Client: The target is a TNase-like domain-containing protein, and the site is a surface of strands and loops.

Target sequence: MRNHPFHATICILALLGAVFTARQSVAAEQIAGPVAAELIRVIDGDTVLVSAMPWPDHHVKTYVRLRGIDAPELKSRCPAVRSAALEAQSILTELLKASPVVALTEISGDKYFGRVVAALTLADGSDPAAALLSAGLVNPYRGGRKKTATCS

Starting minibinder: GNNIDLNLSDEELDEVIDETFDLFEEKIKGDEELRKKFDRKKMKKFFKKEYKSWKKRARKSGKVKAKTGAEAYRAYLQQRFKPYVFFVRLQRQ

A model of the two together, with the target as the first chain:
């Protein structure tokens, strides 16, 4: 049966247009993904190193800051903060141990070379950033100035 | 709308992919790195396979607002070029 729709269909060409800008800066664009990536190393509670695979046989090594969270700093002078940082890193490492390949979404450039900000989805569909938040291991973060942990 | 027929014949699918790739190759022809890394034969084979998976996701999402399946898949392909451009550019930094 030939499909000539005679119903009102909303034209969305304007919503999906203008994606072919070969000169776009990495810092100016957010990519929806998903982009498959192989985990190389957990750096700390909110940063991992991956080999991203945006195309078949095309691998790009990059740091990924997990979108929406801020982990305690491993380099803090405060023992309680360092201990919390190590716990966040350890738990993230355990979460990723069963998922050597992850999916990157909501991908954007970062001010540091070789780093992107992205959401991470594990092979089982879970979100490690959400797990760390629920466990109280990291703080919510949406950009701007970071809240400094109080040392006592 | 969710009333759009997403089915394409093999010839229609080839045409959508070729037309979109022609436009993409024209846009990148001044960028040697993007051009050299773009393997048209491999990518066409990939997106012919990807079409089936895309169709399933598109029906489930209900977010497709094109008038035809051809327009819908063309829009999808245009979005898929973004990761390629993004990560090739990232390596240049």
């Amino acid at each position: 049966m030939r499909n000539h729709p005679f119903h009102a269909t909303i034209c969305i060409l304007a919503l999906l247009g203008a994606v072919f800008t070969a000169r776009q800066s990495v810092a100016a664009e957010q990519i929806a993904g998903p982009v498959a990536a192989e985990l190389i190393r957990v750096i700390d509670g909110d940063t991992v190193l991956v080999s991203a695979m945006p195309w078949p046989d095309h691998h790009v090594k990059t740091y990924v800051r997990l979108r929406g969270i801020d982990a305690p700093e491993l380099k803090s002078r405060c023992p309680a903060v360092r201990s919390a940082a190590l716990e966040a890193q350890s738990i993230l490492t355990e979460l990723l141990k069963a998922s050597p390949v992850v999916a990157l979404t909501e991908i954007s450039g970062d001010k540091y070379f070789g780093r992107v900000v992205a959401a991470l989805t594990l092979a089982d569909g879970s979100d490690p950033a959400a797990a760390l938040l629920s466990a109280g291991l990291v703080n919510p973060y949406r950009g701007g100035r970071k809240k400094t942990a109080t040392c006592s | 709308g969710n009333n759009i027929d997403l089915n394409l014949s093999d010839e229609e699918l080839d045409e959508v992919i070729d037309e979109t790739f022609d436009l993409f190759e024209e846009k990148i022809k001044g960028d040697e790195e993007l051009r050299k890394k773009f393997d048209r034969k491999k990518m066409k084979k990939f997106f012919k396979k990807e079409y089936k998976s895309w169709k399933k996701r598109a029906r489930k999402s209900g977010k497709v607002k094109a008038k035809t399946g051809a327009e819908a898949y063309r829009a999808y392909l245009q979005q898929r070029f973004k990761p390629y451009v993004f990560f090739v550019r990232l390596q240049r930094q």

Consultant: The binder's helix 4 lies across a largely nonpolar patch including target I31, V35, V60 and I107, while helices 2 to 4 meet the target's W55 to H58 loop. All structures and binding outcomes here are computational estimates, not measurements. Each candidate is made from the incumbent, the best design so far, and compared with it.

Client: What does K67→Y do?

Consultant: Predicted binding is essentially unchanged, so the start remains the incumbent. The pose shifts and binder P83 meets target P54, but neither lysine nor tyrosine keeps hold of the target from this binder loop.

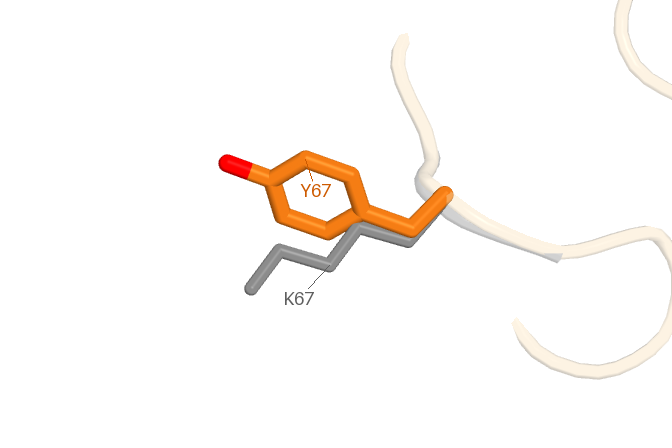
K67→Y, with the old binder overlaid on the new pose: old side chains are gray, new ones orange and target residues blue, though none is near enough here. Throughout, dashed lines are the polar contacts of just the one model drawn; the description keeps to bonds found in a majority of the models.

Client: And K42→R with F86→Y?

Consultant: Computed binding goes down. Arginine in helix 3 preserves the salt bridge to target D57. In helix 4, F86 touches target I31, I107, S108, G109 and V116; tyrosine, in a shifted pose, keeps I31 and hydrogen-bonds to the G109 backbone. Lost packing may outweigh that bond, though neither mutation is tested alone.

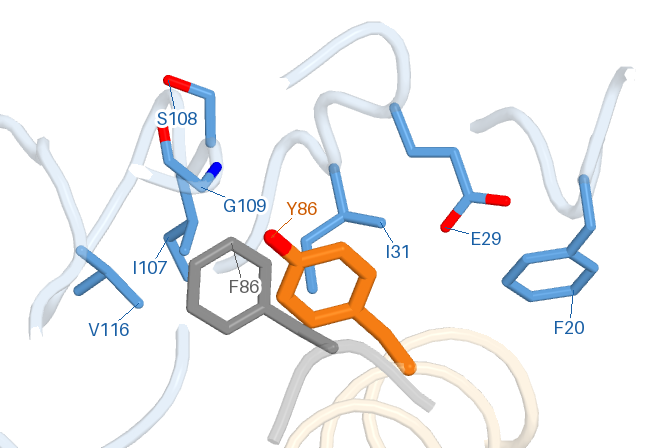
F86→Y beside target I31, I107 and G109.

Client: What about Q91→F?

Consultant: This candidate is predicted to bind better and becomes the incumbent. Glutamine in helix 4 reaches only target V60, whereas the ring also covers T62 and G114, probably burying more nonpolar surface. As the pose shifts, binder R80 and P83 engage target P54, while F86 loses target V116 and F87 loses target A52.

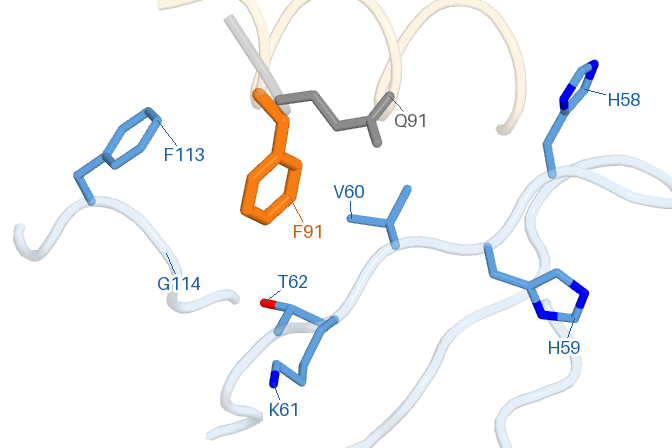
Q91→F beside target V60, T62 and G114.

Client: How does F86→L fare?

Consultant: Predicted binding is much weaker. Phenylalanine rests against target I31, I107 and S108, but with leucine the binder cannot be placed reliably. Being nonpolar is apparently not enough here.

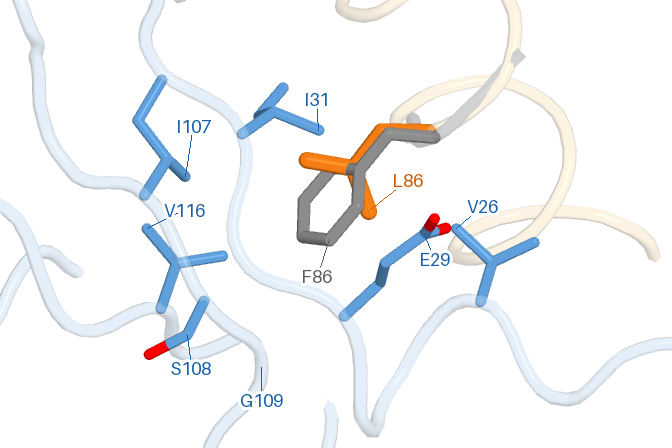
F86→L overlaid on the earlier pose, near target I31, I107 and S108.

Client: And R80→V?

Consultant: It is predicted to diminish binding. Arginine in helix 4 hydrogen-bonds to the backbone of target P54. Valine's short side chain cannot supply such a bond and only grazes target W55.

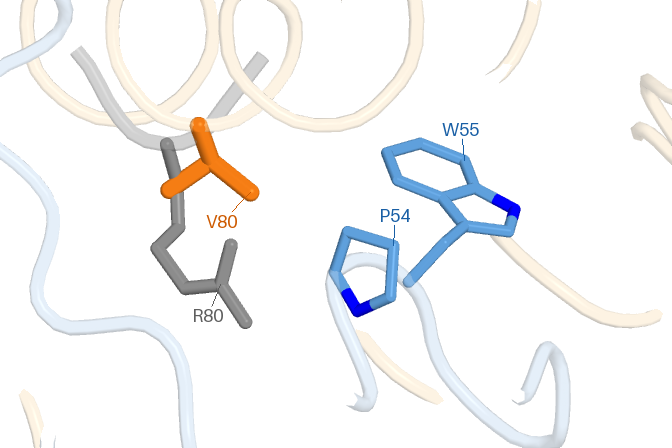
R80→V beside target P54 and W55.

Client: What happens with F86→I?

Consultant: Computed binding drops sharply. The ring's contacts with target I31, I107 and S108 give way to an uncertain placement. A branched side chain seemingly cannot replace a broad, flat face.

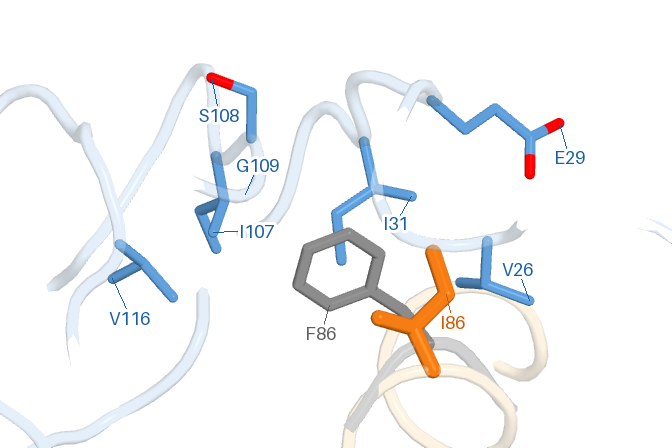
F86→I overlaid on the earlier pose, near target I31, I107 and S108.

Client: How about K37→I plus F46→V?

Consultant: The pair is predicted to bind worse. K37 in helix 2 lies against target H58, which isoleucine scarcely reaches. In helix 3, valine keeps F46's contact with target P56 but offers less surface. Either mutation could be responsible.

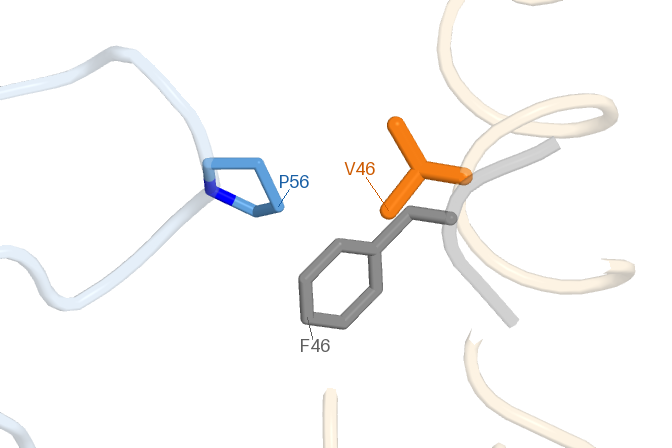
F46→V beside target P56.

Client: And F47→I?

Consultant: Predicted binding is reduced. Both residues touch target W55 from helix 3, but binder K37, F38 and M43 lose target H58, W55 and P56, respectively. Although binder F86 and F87 gain contacts, the ring at 47 may be needed to seat its neighbors around the target loop.

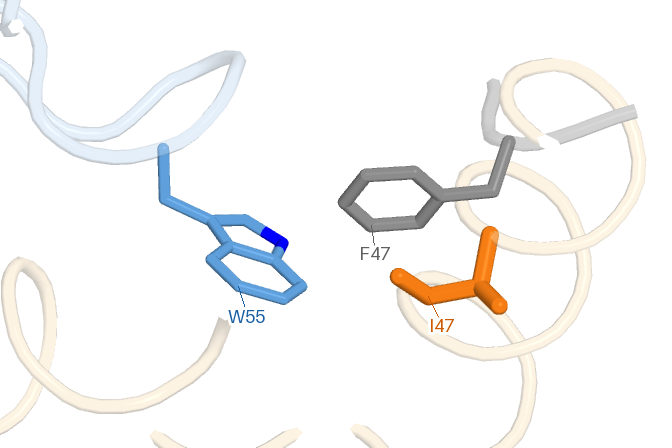
F47→I beside target W55.

Client: What does K37→E do?

Consultant: Computed binding goes down. Glutamate loses lysine's contact with target H58, although binder F86 regains target V116. Since isoleucine also makes little contact there, lysine's reach may matter as well as its charge.

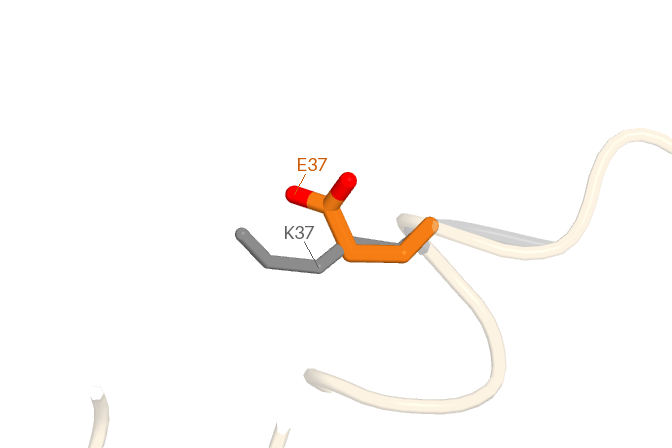
K37→E, with the old binder overlaid on the new pose and no target residue near enough to draw.

Client: What about L90→P?

Consultant: It is predicted to bind far worse. Leucine only brushes target F113 and V116, yet the proline candidate has no dependable pose. Proline lacks a backbone amide hydrogen and probably distorts helix 4.

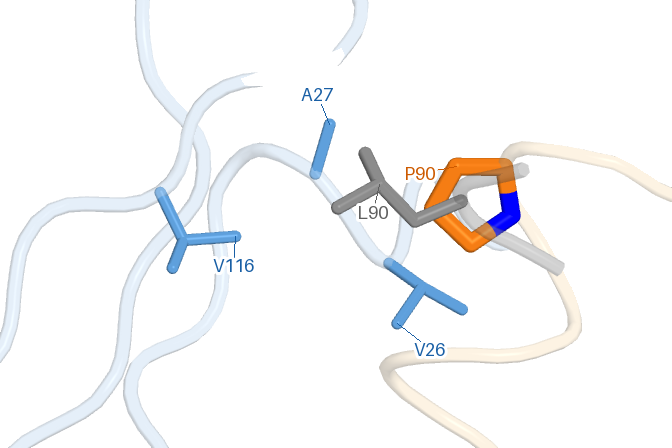
L90→P overlaid on the earlier pose, near target V26, A27 and V116.

Client: And F46→V with F87→Y?

Consultant: Predicted binding is greatly reduced. In the incumbent, F46 meets target P56, and F87 in helix 4 sits among target P54, V60 and I107; the candidate's placement is unresolved. A hydroxyl may suit that nonpolar pocket poorly, but its effect cannot be separated from the valine's.

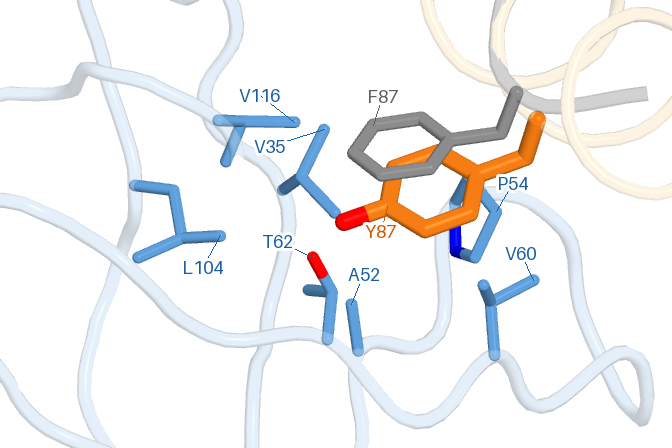
F87→Y overlaid on the earlier pose, near target V35, P54 and V60.

Client: How does F38→V compare?

Consultant: Predicted binding is weaker. Phenylalanine reaches target W55 from helix 2, and valine appears too short to do so. Binder F87 regains target A52, evidently without making up the loss.

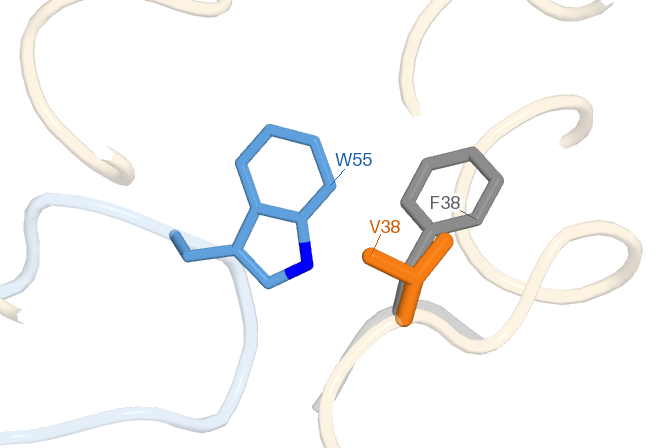
F38→V beside target W55.

Client: And K42→I?

Consultant: This mutation is predicted to diminish binding. Lysine forms a salt bridge with target D57, while uncharged isoleucine hardly meets it. Losing the charge pair is the likely cost, despite binder F86 regaining target V116.

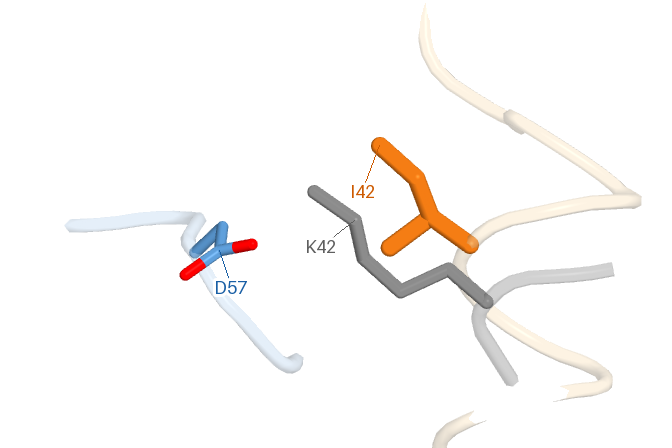
K42→I beside target D57.

Client: What happens with F86→E?

Consultant: Computed binding falls steeply. No trustworthy arrangement replaces the ring's contacts with target I31, I107 and S108. Glutamate removes the aromatic surface, and burying its charge between isoleucines is probably costly too.

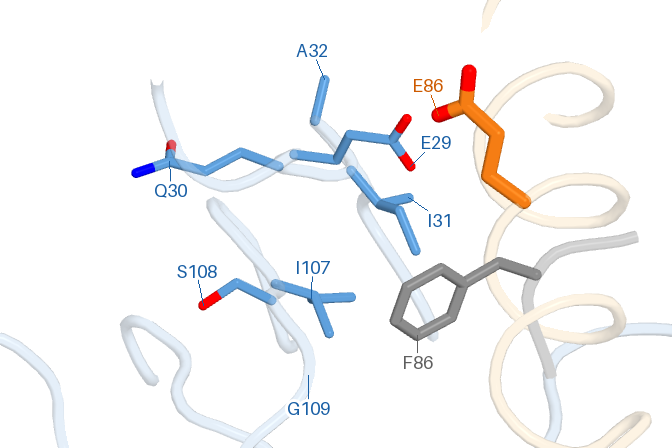
F86→E near target E29, I31 and I107.

Client: And F87→I?

Consultant: The candidate is predicted to bind much worse. Phenylalanine spans target P54, V60 and I107, while isoleucine leaves the binder's position in doubt. That pocket seems to need the ring's size and shape.

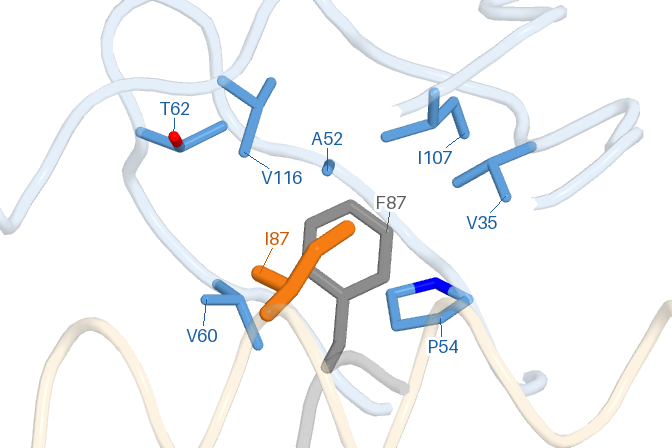
F87→I near target P54, V60 and I107.

Client: What about Y84→F?

Consultant: Predicted binding is much stronger, and this becomes the incumbent, retaining F91. Both rings touch target W55 from helix 4. Binder F47 gains target P56, and R80 loses its hydrogen bond to target P54. These changes hardly explain so large a gain; perhaps removing the hydroxyl avoids burying a polar group without a partner.

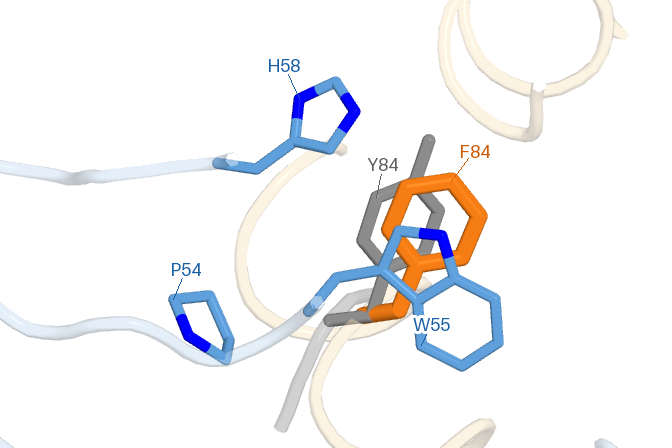
Y84→F beside target P54, W55 and H58.

Client: How does R89→Y fare?

Consultant: Computed binding goes down. Arginine in helix 4 has no lasting target contact. Tyrosine reaches target V26, as does binder F86, but binder F47 loses target P56. The added contact may come at the expense of the fit around that loop.

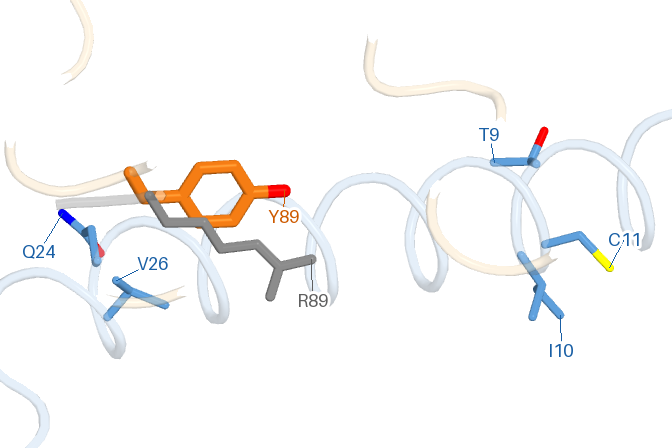
R89→Y near target Q24 and V26.

Client: And M43→A with P83→N?

Consultant: Together they are predicted to boost binding, and both join the incumbent. In helix 3, alanine keeps methionine's contact with target W55 but gives up P56. In helix 4, asparagine keeps proline's contacts with target I31 and V35, loses P54 and hydrogen-bonds to the P34 backbone. The pose shifts, bringing F21 and F24 of binder helix 1 onto target W55, and binder F46 onto target M53. The new bond or the room left by methionine could help, but neither mutation can be credited alone.

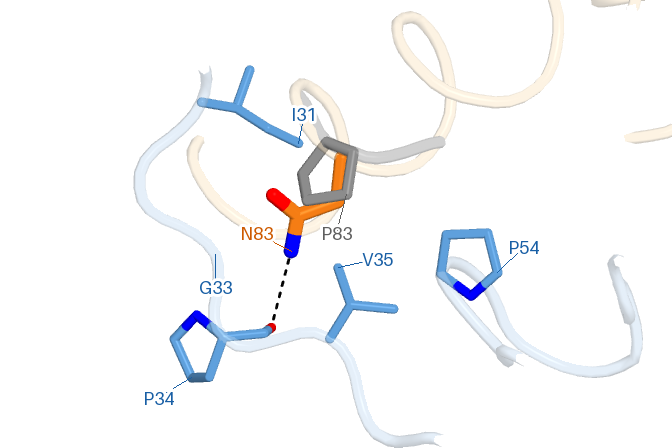
P83→N beside target I31, P34 and V35.

Client: Which design ranks highest overall?

Consultant: The one carrying M43→A, P83→N, Y84→F and Q91→F. It is predicted to bind far better than the start, with a confidently modelled interface.

Final sequence: GNNIDLNLSDEELDEVIDETFDLFEEKIKGDEELRKKFDRKKAKKFFKKEYKSWKKRARKSGKVKAKTGAEAYRAYLQQRFKNFVFFVRLFRQ

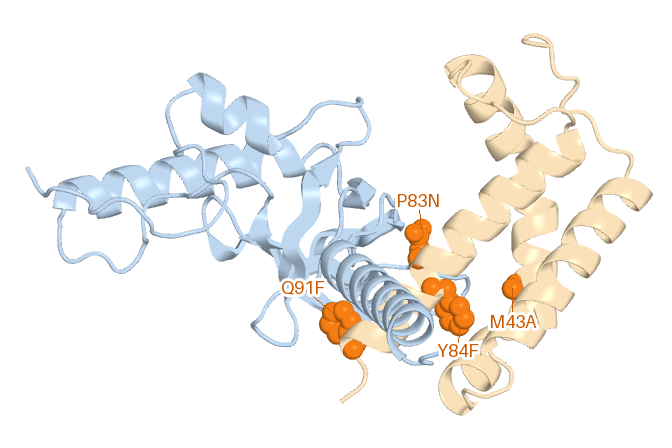
The final complex, with the target pale blue, the binder pale orange and side chains that differ from the start as orange spheres.

Client: So what does this target want from a binder?

Consultant: The predictions favor phenylalanines along an intact helix 4: F86 against target I31 and I107, F87 among target V35, P54, V60 and I107, and F91 over target V60 and T62. They also favor enclosing target W55 with aromatic rings, notably binder F38, F47 and F84. Nearby, they prefer a positive charge at binder 42 for target D57 and a long lysine at binder 37 for target H58. A small residue at binder 43 and a hydrogen-bonding one at 83 are favored as a pair.

They argue against aliphatic replacements for the binder's rings at 38, 47, 86 and 87, acidic residues at 37 or 86, tyrosine at 84 or 89, and proline at 90. Valine at 80 is disfavored where it replaces a hydrogen-bonding arginine. Tyrosine at 86 or 87 is also suspect, though each appears only alongside another mutation.